The nanobody studied here covers a surface made mostly of β-strands, with a neighbouring loop and helix, on a TF-B3 domain-containing protein from Corchorus.

Target sequence: MKLLFTKQLSKTDVEKRLAIPTSSLRAFNLNVDAYSVGFEAEDMKSGRIWQFQCTTRTKGFYSKPIISKGWVQFVKFKQLRVGDRVTFYKSNEHNEAQVPYKVEVERKLKLLGKLVWAKV

Starting nanobody: QVQLQESGGGLVQAGGSLRLSCAASERTSSFSAMGWFRQAPGREREFLAQIFIYSGNTYYAESVKDRTTISRDNAKNTVYLEMNNLNADDTGIYFCAATKEAGGYRESSYDYWGQGTQVTVSS

Computed backbone of the complex, before any changes:
Amino acid sequence: MKLLFTKQLSKTDVEKRLAIPTSSLRAFNLNVDAYSVGFEAEDMKSGRIWQFQCTTRTKGFYSKPIISKGWVQFVKFKQLRVGDRVTFYKSNEHNEAQVPYKVEVERKLKLLGKLVWAKV
Amino acid sequence: QVQLQESGGGLVQAGGSLRLSCAASERTSSFSAMGWFRQAPGREREFLAQIFIYSGNTYYAESVKDRTTISRDNAKNTVYLEMNNLNADDTGIYFCAATKEAGGYRESSYDYWGQGTQVTVSS
């Protein structure tokens, strides 16, 4: 699997949409005349497959890529919080039986006096 | 209440094809994913195919991907399964399934189920 990006969720990321790095756009094929593309990602914890949409918000040449459709539903289902760490991967496998993207979420917890990232 | 109704099952000769339909009691656009499973006698229900309603993307079980197609007709609130080159191992009850949340390869990912339609492959 290839890591696409990781980030800690902001308040806006929990409430509205996930802002993502512009460098991720190639992985979602948004650089090819599309303003939005739907994709599916497997939640690595549950094995459930979520439907998302990656969109560039443009009114001209400037774009700020986001994951919007499906994101708030995912946040609510997983009960994600501000500060949780989300990571997206692209699968190395390329057959039709496999979802091309995977998503993982981690939460910072205190365990025996230490801060650790736990998968959620 | 969501209801799913499969049709198109029956007796099929080996080497033949099937086309199953699943009519939903509400708009298919209200679901995030719909899929097909089957259960052979004495075996667990196995995943065959799913379609994500918004994107139109389709995903198949490796064992059947080369001869199977899932498709949809949103105007008819219907999802289809076509399978070619049938053999005796394809005999079983075929189920339509749907979810309003997230899909998956396991039956636990789907919240709504049809009653199933029998497909019997004769030699």

Numbering runs sequentially along each chain, without an antibody scheme. Mutated residues always belong to the binder, and the partners they touch belong to the target. All structures and binding outcomes are computed, and none has been checked by experiment. The starting design is the first running best.

What happens with Y54R, S55L, Y59T and K100S together? In CDR2, Tyr54 rests on Gln51 and Lys69, Ser55 hydrogen-bonds to Glu40, and Tyr59 bonds to Glu40 while lying against Gln98, Val99 and Pro100. Lys100, in CDR3, grazes Gln73.

Prediction: Predicted affinity decreases sharply, and no reliable binding pose emerges. Disturbing so much of CDR2 may be responsible, but no single mutation can be blamed.

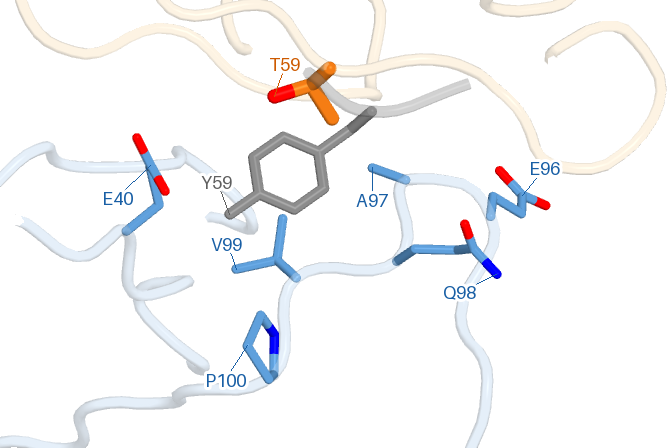
Y59T beside target Glu40 and the Glu96–Pro100 loop, with the old side chain gray, the new one orange and target residues blue. Only one of the repeated predictions is pictured each time, with dashes for its possible hydrogen bonds; the text counts only contacts that most of the models share.

How do S32F and G103D fare? Ser32, in CDR1, brushes Gln51, while Gly103, in CDR3, forms a backbone-to-backbone hydrogen bond with Ile49.

Prediction: The pair is predicted to weaken binding greatly, leaving the pose uncertain. Either larger side chain could crowd the target's strand.

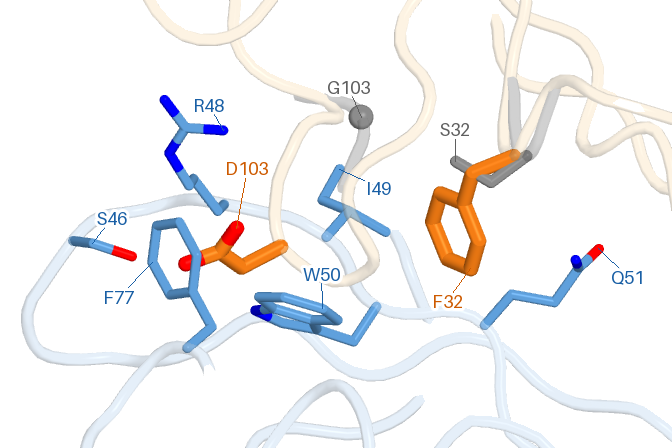
S32F and G103D, laid onto the earlier pose, near target Arg48, Ile49, Trp50 and Gln51.

What about Y59F alone, which removes the hydroxyl from the tyrosine that bonds to Glu40 and lies along Gln98–Pro100?

Prediction: Predicted affinity falls steeply. Phe59 still touches Glu40 and Val99, but loses the hydrogen bond and its packing on Gln98 and Pro100. Binder Ser55 also loses its bond to Glu40. The ring may sit poorly here without a polar anchor.

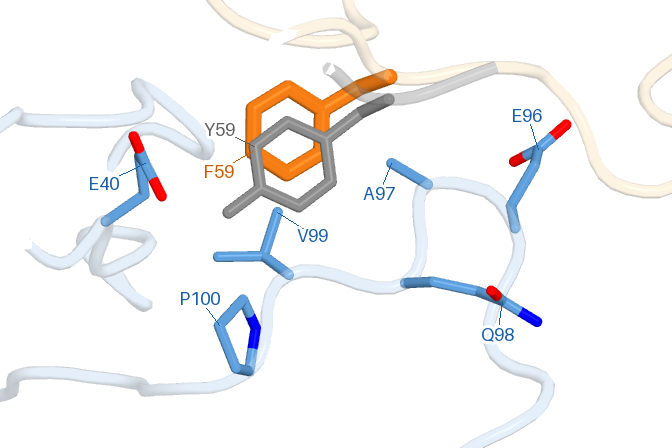
Y59F with target Glu40, Gln98, Val99 and Pro100.

What does S109F do in CDR3, where the serine only skims Arg48?

Prediction: It is predicted to strengthen binding and becomes the running best. Phe109 lies against Gly47 and Arg48. Glycine leaves the backbone exposed and arginine offers a long, flat side chain, so together they plausibly make a good seat for a ring.

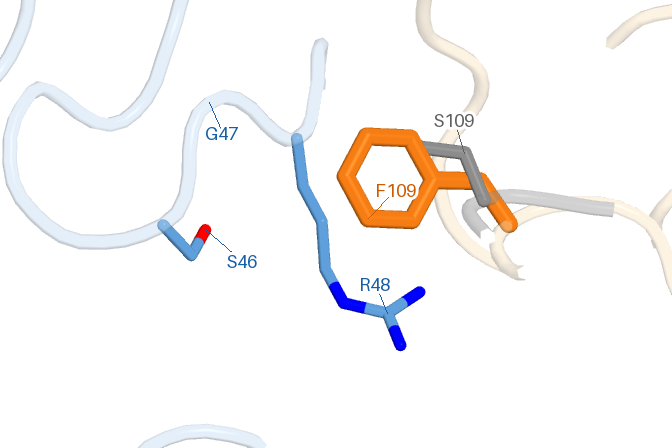
S109F beside target Ser46, Gly47 and Arg48.

How does the running best respond to Y54L and E101L? Tyr54 contacts Gln51, Gln53 and Lys69, while CDR3's Glu101 makes glancing contact with Trp50 and Phe77.

Prediction: Predicted affinity increases, and both mutations are carried forward. Leu54 keeps the backbone bond to Gln51 and the packing on Gln53 and Lys69. Leu101 settles against Gln73 and Phe77 of the helix. That aromatic neighbourhood probably suits leucine better than a charge, though neither mutation is tested alone.

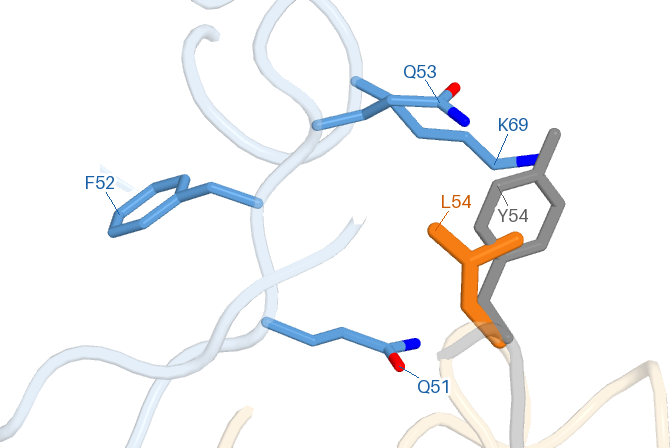
Y54L with target Gln51, Gln53 and Lys69.

What comes of T28I, at a CDR1 position with no lasting target contact?

Prediction: Predicted binding is essentially unchanged, and the running best stays. Ile28 also remains clear of the target, which likely explains the result.

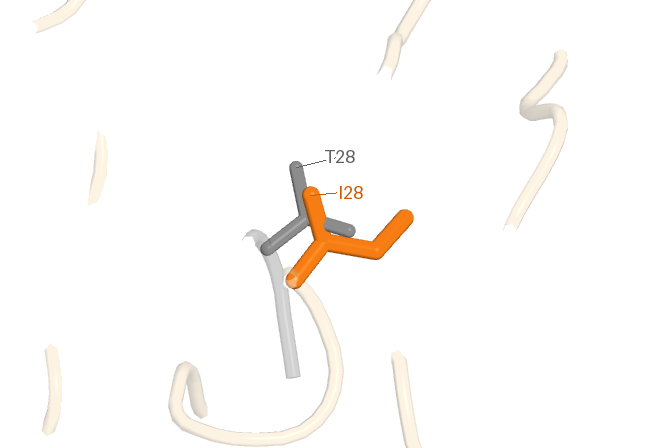
T28I, with no target residue near enough to draw.

And F52K with Y59V? Phe52, in CDR2, lies on Glu40 and Ile49, and Tyr59 bridges Glu40 and the Gln98–Pro100 loop.

Prediction: This mutant is predicted to weaken binding drastically and finds no dependable pose. Lysine might pair with Glu40 in principle, but losing both rings probably strips away too much packing.

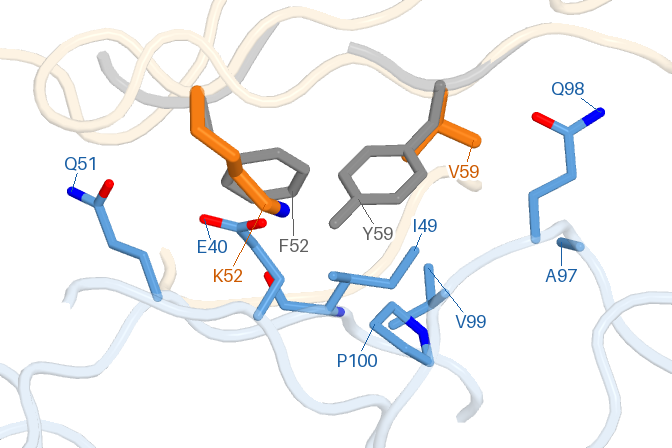
Y59V and F52K, laid onto the earlier pose, near target Glu40, Ile49, Gln51 and Gln98–Pro100.

What if T28I is combined with R106K in CDR3? Neither original residue touches the target consistently.

Prediction: Predicted affinity holds level, and neither mutation is kept. Both replacements stay off the target. Binder Leu101 gains contact with Trp50, to no evident benefit.

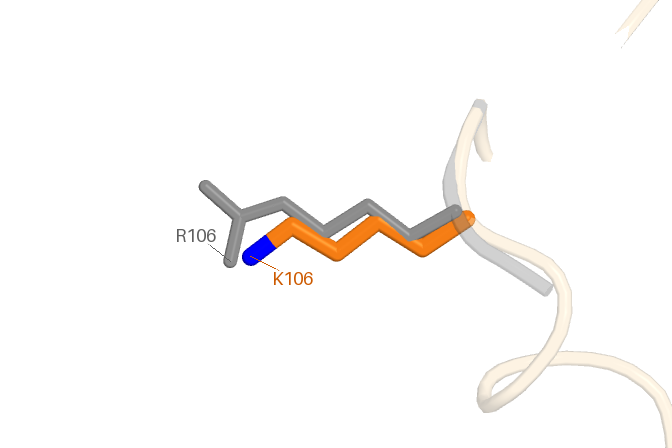
R106K, with no target residue close enough to show.

How does Y59I fare, putting a branched aliphatic side chain in place of the tyrosine spanning Glu40 and Gln98–Pro100?

Prediction: Predicted binding hardly moves, so Tyr59 stays. Ile59 packs only on Gln98, but the binder gains backbone hydrogen bonds from Tyr60 to Gln98 and from Ala102 to Arg48, which may compensate. The bond from position 59 to Glu40 is therefore dispensable here. Y59F was made in the starting design, so its outcome could reflect either ring shape or that background.

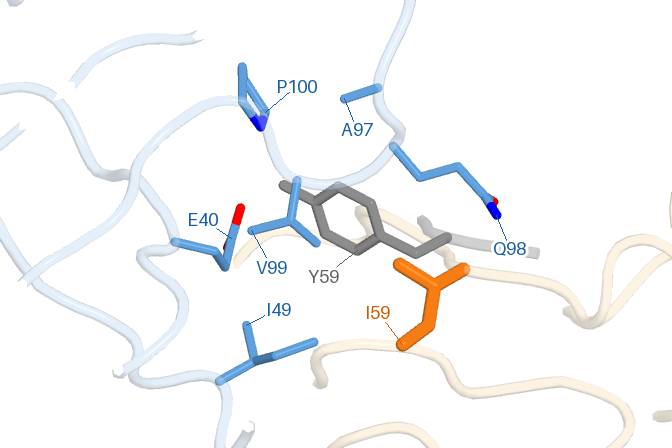
Y59I with target Glu40, Ile49 and Ala97–Pro100.

What follows from G103A, G104S, Y105G and F109D in CDR3? Gly103 bonds to the backbone of Ile49, Gly104 and Tyr105 lightly touch Gly47 and other nearby residues, and Phe109 covers Gly47 and Arg48.

Prediction: Predicted affinity drops heavily. Ala103 keeps the backbone bond, Ser104 bonds to Gly47 and Ile49, Gly105 touches nothing steadily, and Asp109 forms a salt bridge with Arg48. However, binder Arg106 now sits near the like-charged Arg48, and Tyr59 loses Glu40. The new polar contacts may not repay the lost packing and altered loop flexibility.

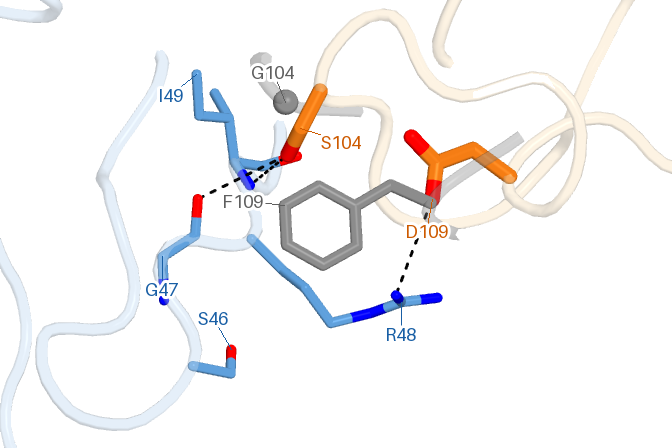
G104S and F109D beside target Ser46, Gly47, Arg48 and Ile49.

What does Y59L do in place of the tyrosine's contacts with Glu40 and Gln98–Pro100?

Prediction: Predicted affinity is about the same, and the running best is retained. Like isoleucine, Leu59 packs only on Gln98, while binder Tyr60 gains a backbone bond to that residue, suggesting similar compensation.

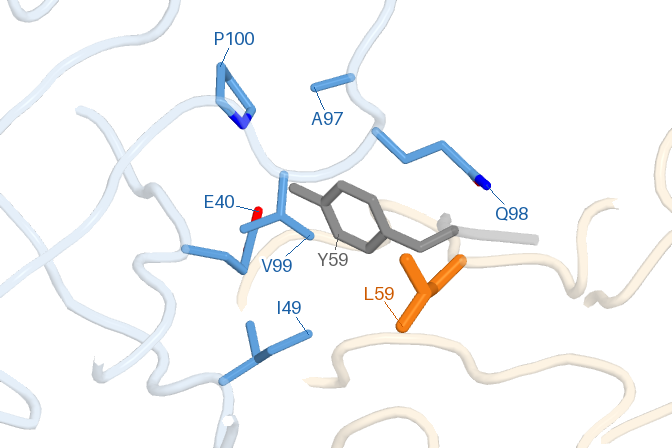
Y59L with target Glu40, Ile49 and Ala97–Pro100.

What is the effect of K100R and R106K? Lys100 bonds to Gln73 through its backbone, and Arg106 has no persistent partner.

Prediction: The swaps leave predicted binding much as it was and are not kept. Arg100 makes the same bond and Lys106 just brushes Ser46. A backbone contact can plausibly survive such a conservative exchange.

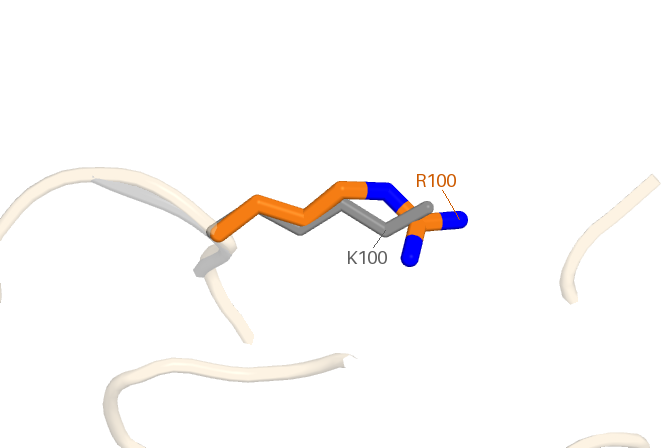
K100R, with no target residue within drawing range.

How do I53F, S55T, A102G and Y110W fare together? In CDR2, Ile53 grazes Gln51, and Ser55 touches Gly38 and bonds to Glu40. In CDR3, Ala102 rests on Arg48 and Trp50, while Tyr110 has no regular contact.

Prediction: The mutant is predicted to strengthen binding and becomes the running best. Thr55 keeps serine's contacts and adds packing on Glu40. Phe53 and Gly102 touch the target only lightly, and Trp110 stays clear. Binder Phe52 and Leu54 gain packing on Gln51, and Leu101 gains a backbone bond to Arg48. A closer overall fit seems likely, but the credit cannot be divided.

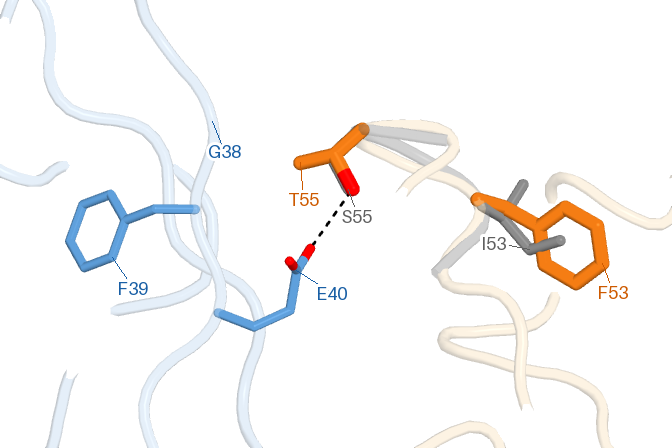
S55T and I53F with target Gly38, Phe39 and Glu40.

What about F53L, Y59F, T99Y and G102W? Phe53 skims Gln51, Tyr59 spans Glu40 and Gln98–Pro100, CDR3's Thr99 brushes Arg48, and Gly102 lies lightly along Arg48–Trp50.

Prediction: A large decrease in affinity is predicted. Trp102 packs on Arg48, Trp50 and Phe77, but Phe59 loses Glu40, Leu53 leaves the target and Tyr99 only grazes Ile49. Binder Leu54 loses its bond to Gln51 and its packing on Lys69. The added bulk may displace CDR2, and Y59F was already unfavorable alone.

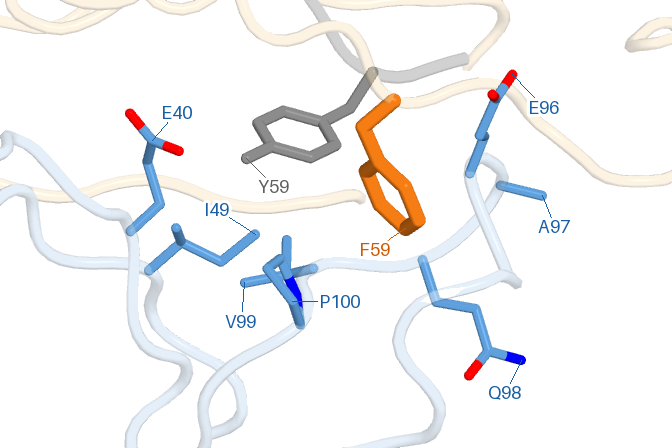
Y59F with target Glu40, Ile49 and the Glu96–Pro100 loop.

What happens with S32D, L54F, T55H and Y105A? Ser32 brushes Gln51, Leu54 rests on Gln51 and Lys69, Thr55 touches Gly38 and bonds to Glu40, and Tyr105 skims Gly47.

Prediction: Predicted affinity decreases. His55 packs on Gly38 and Phe39 but gives up Glu40, one plausible cause. Phe54 keeps the backbone bond to Gln51 and packs on Gln53 and Lys69, Asp32 makes only faint contacts, and Ala105 has no stable partner.

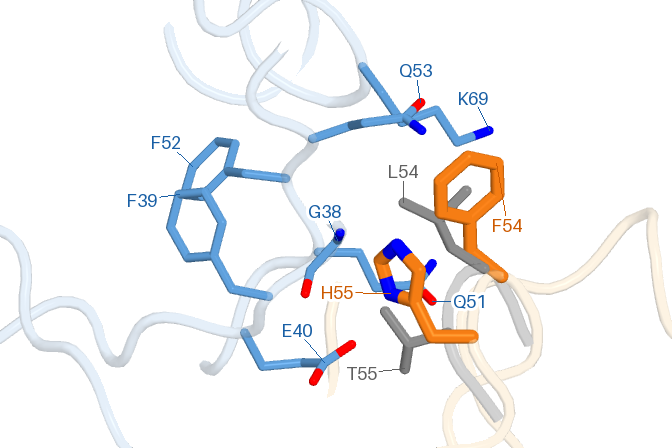
T55H and L54F near target Gly38, Phe39, Glu40, Gln51, Gln53 and Lys69.

The overall best design carries I53F, Y54L, S55T, E101L, A102G, S109F and Y110W. It has a confidently modelled interface and is predicted to bind far more strongly than the start.

Final sequence: QVQLQESGGGLVQAGGSLRLSCAASERTSSFSAMGWFRQAPGREREFLAQIFFLTGNTYYAESVKDRTTISRDNAKNTVYLEMNNLNADDTGIYFCAATKLGGGYRESFWDYWGQGTQVTVSS

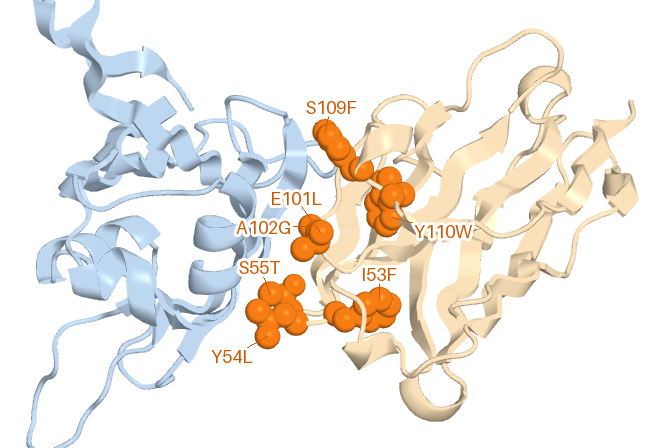
The final complex, with the target pale blue, the binder pale orange and side chains that differ from the start as orange spheres.

The predictions favor a binder that surrounds target Glu40 with hydrogen-bonding side chains, here Thr55, Asn57 and Tyr59, while Phe52 packs across Glu40, Ile49 and Gln51. Position 59 also accepts isoleucine or leucine, whereas both mutants with phenylalanine there fare poorly.

They also favor hydrophobic cover at the edges: Leu54 on Gln51 and Lys69, Leu101 on Gln73 and Phe77, and Phe109 on Gly47 and Arg48, the only gain traced to a single mutation. Small residues at 102 and 103 appear to suit the close approach that lets the CDR3 backbone bond to Arg48 and Ile49.

The changes to avoid, judging only from combined mutants, are large side chains at 55, 102 or 103 and a charge in place of the ring at 52 or 109. The substitutions tried at 28 and 106, along with K100R, offer no predicted gain.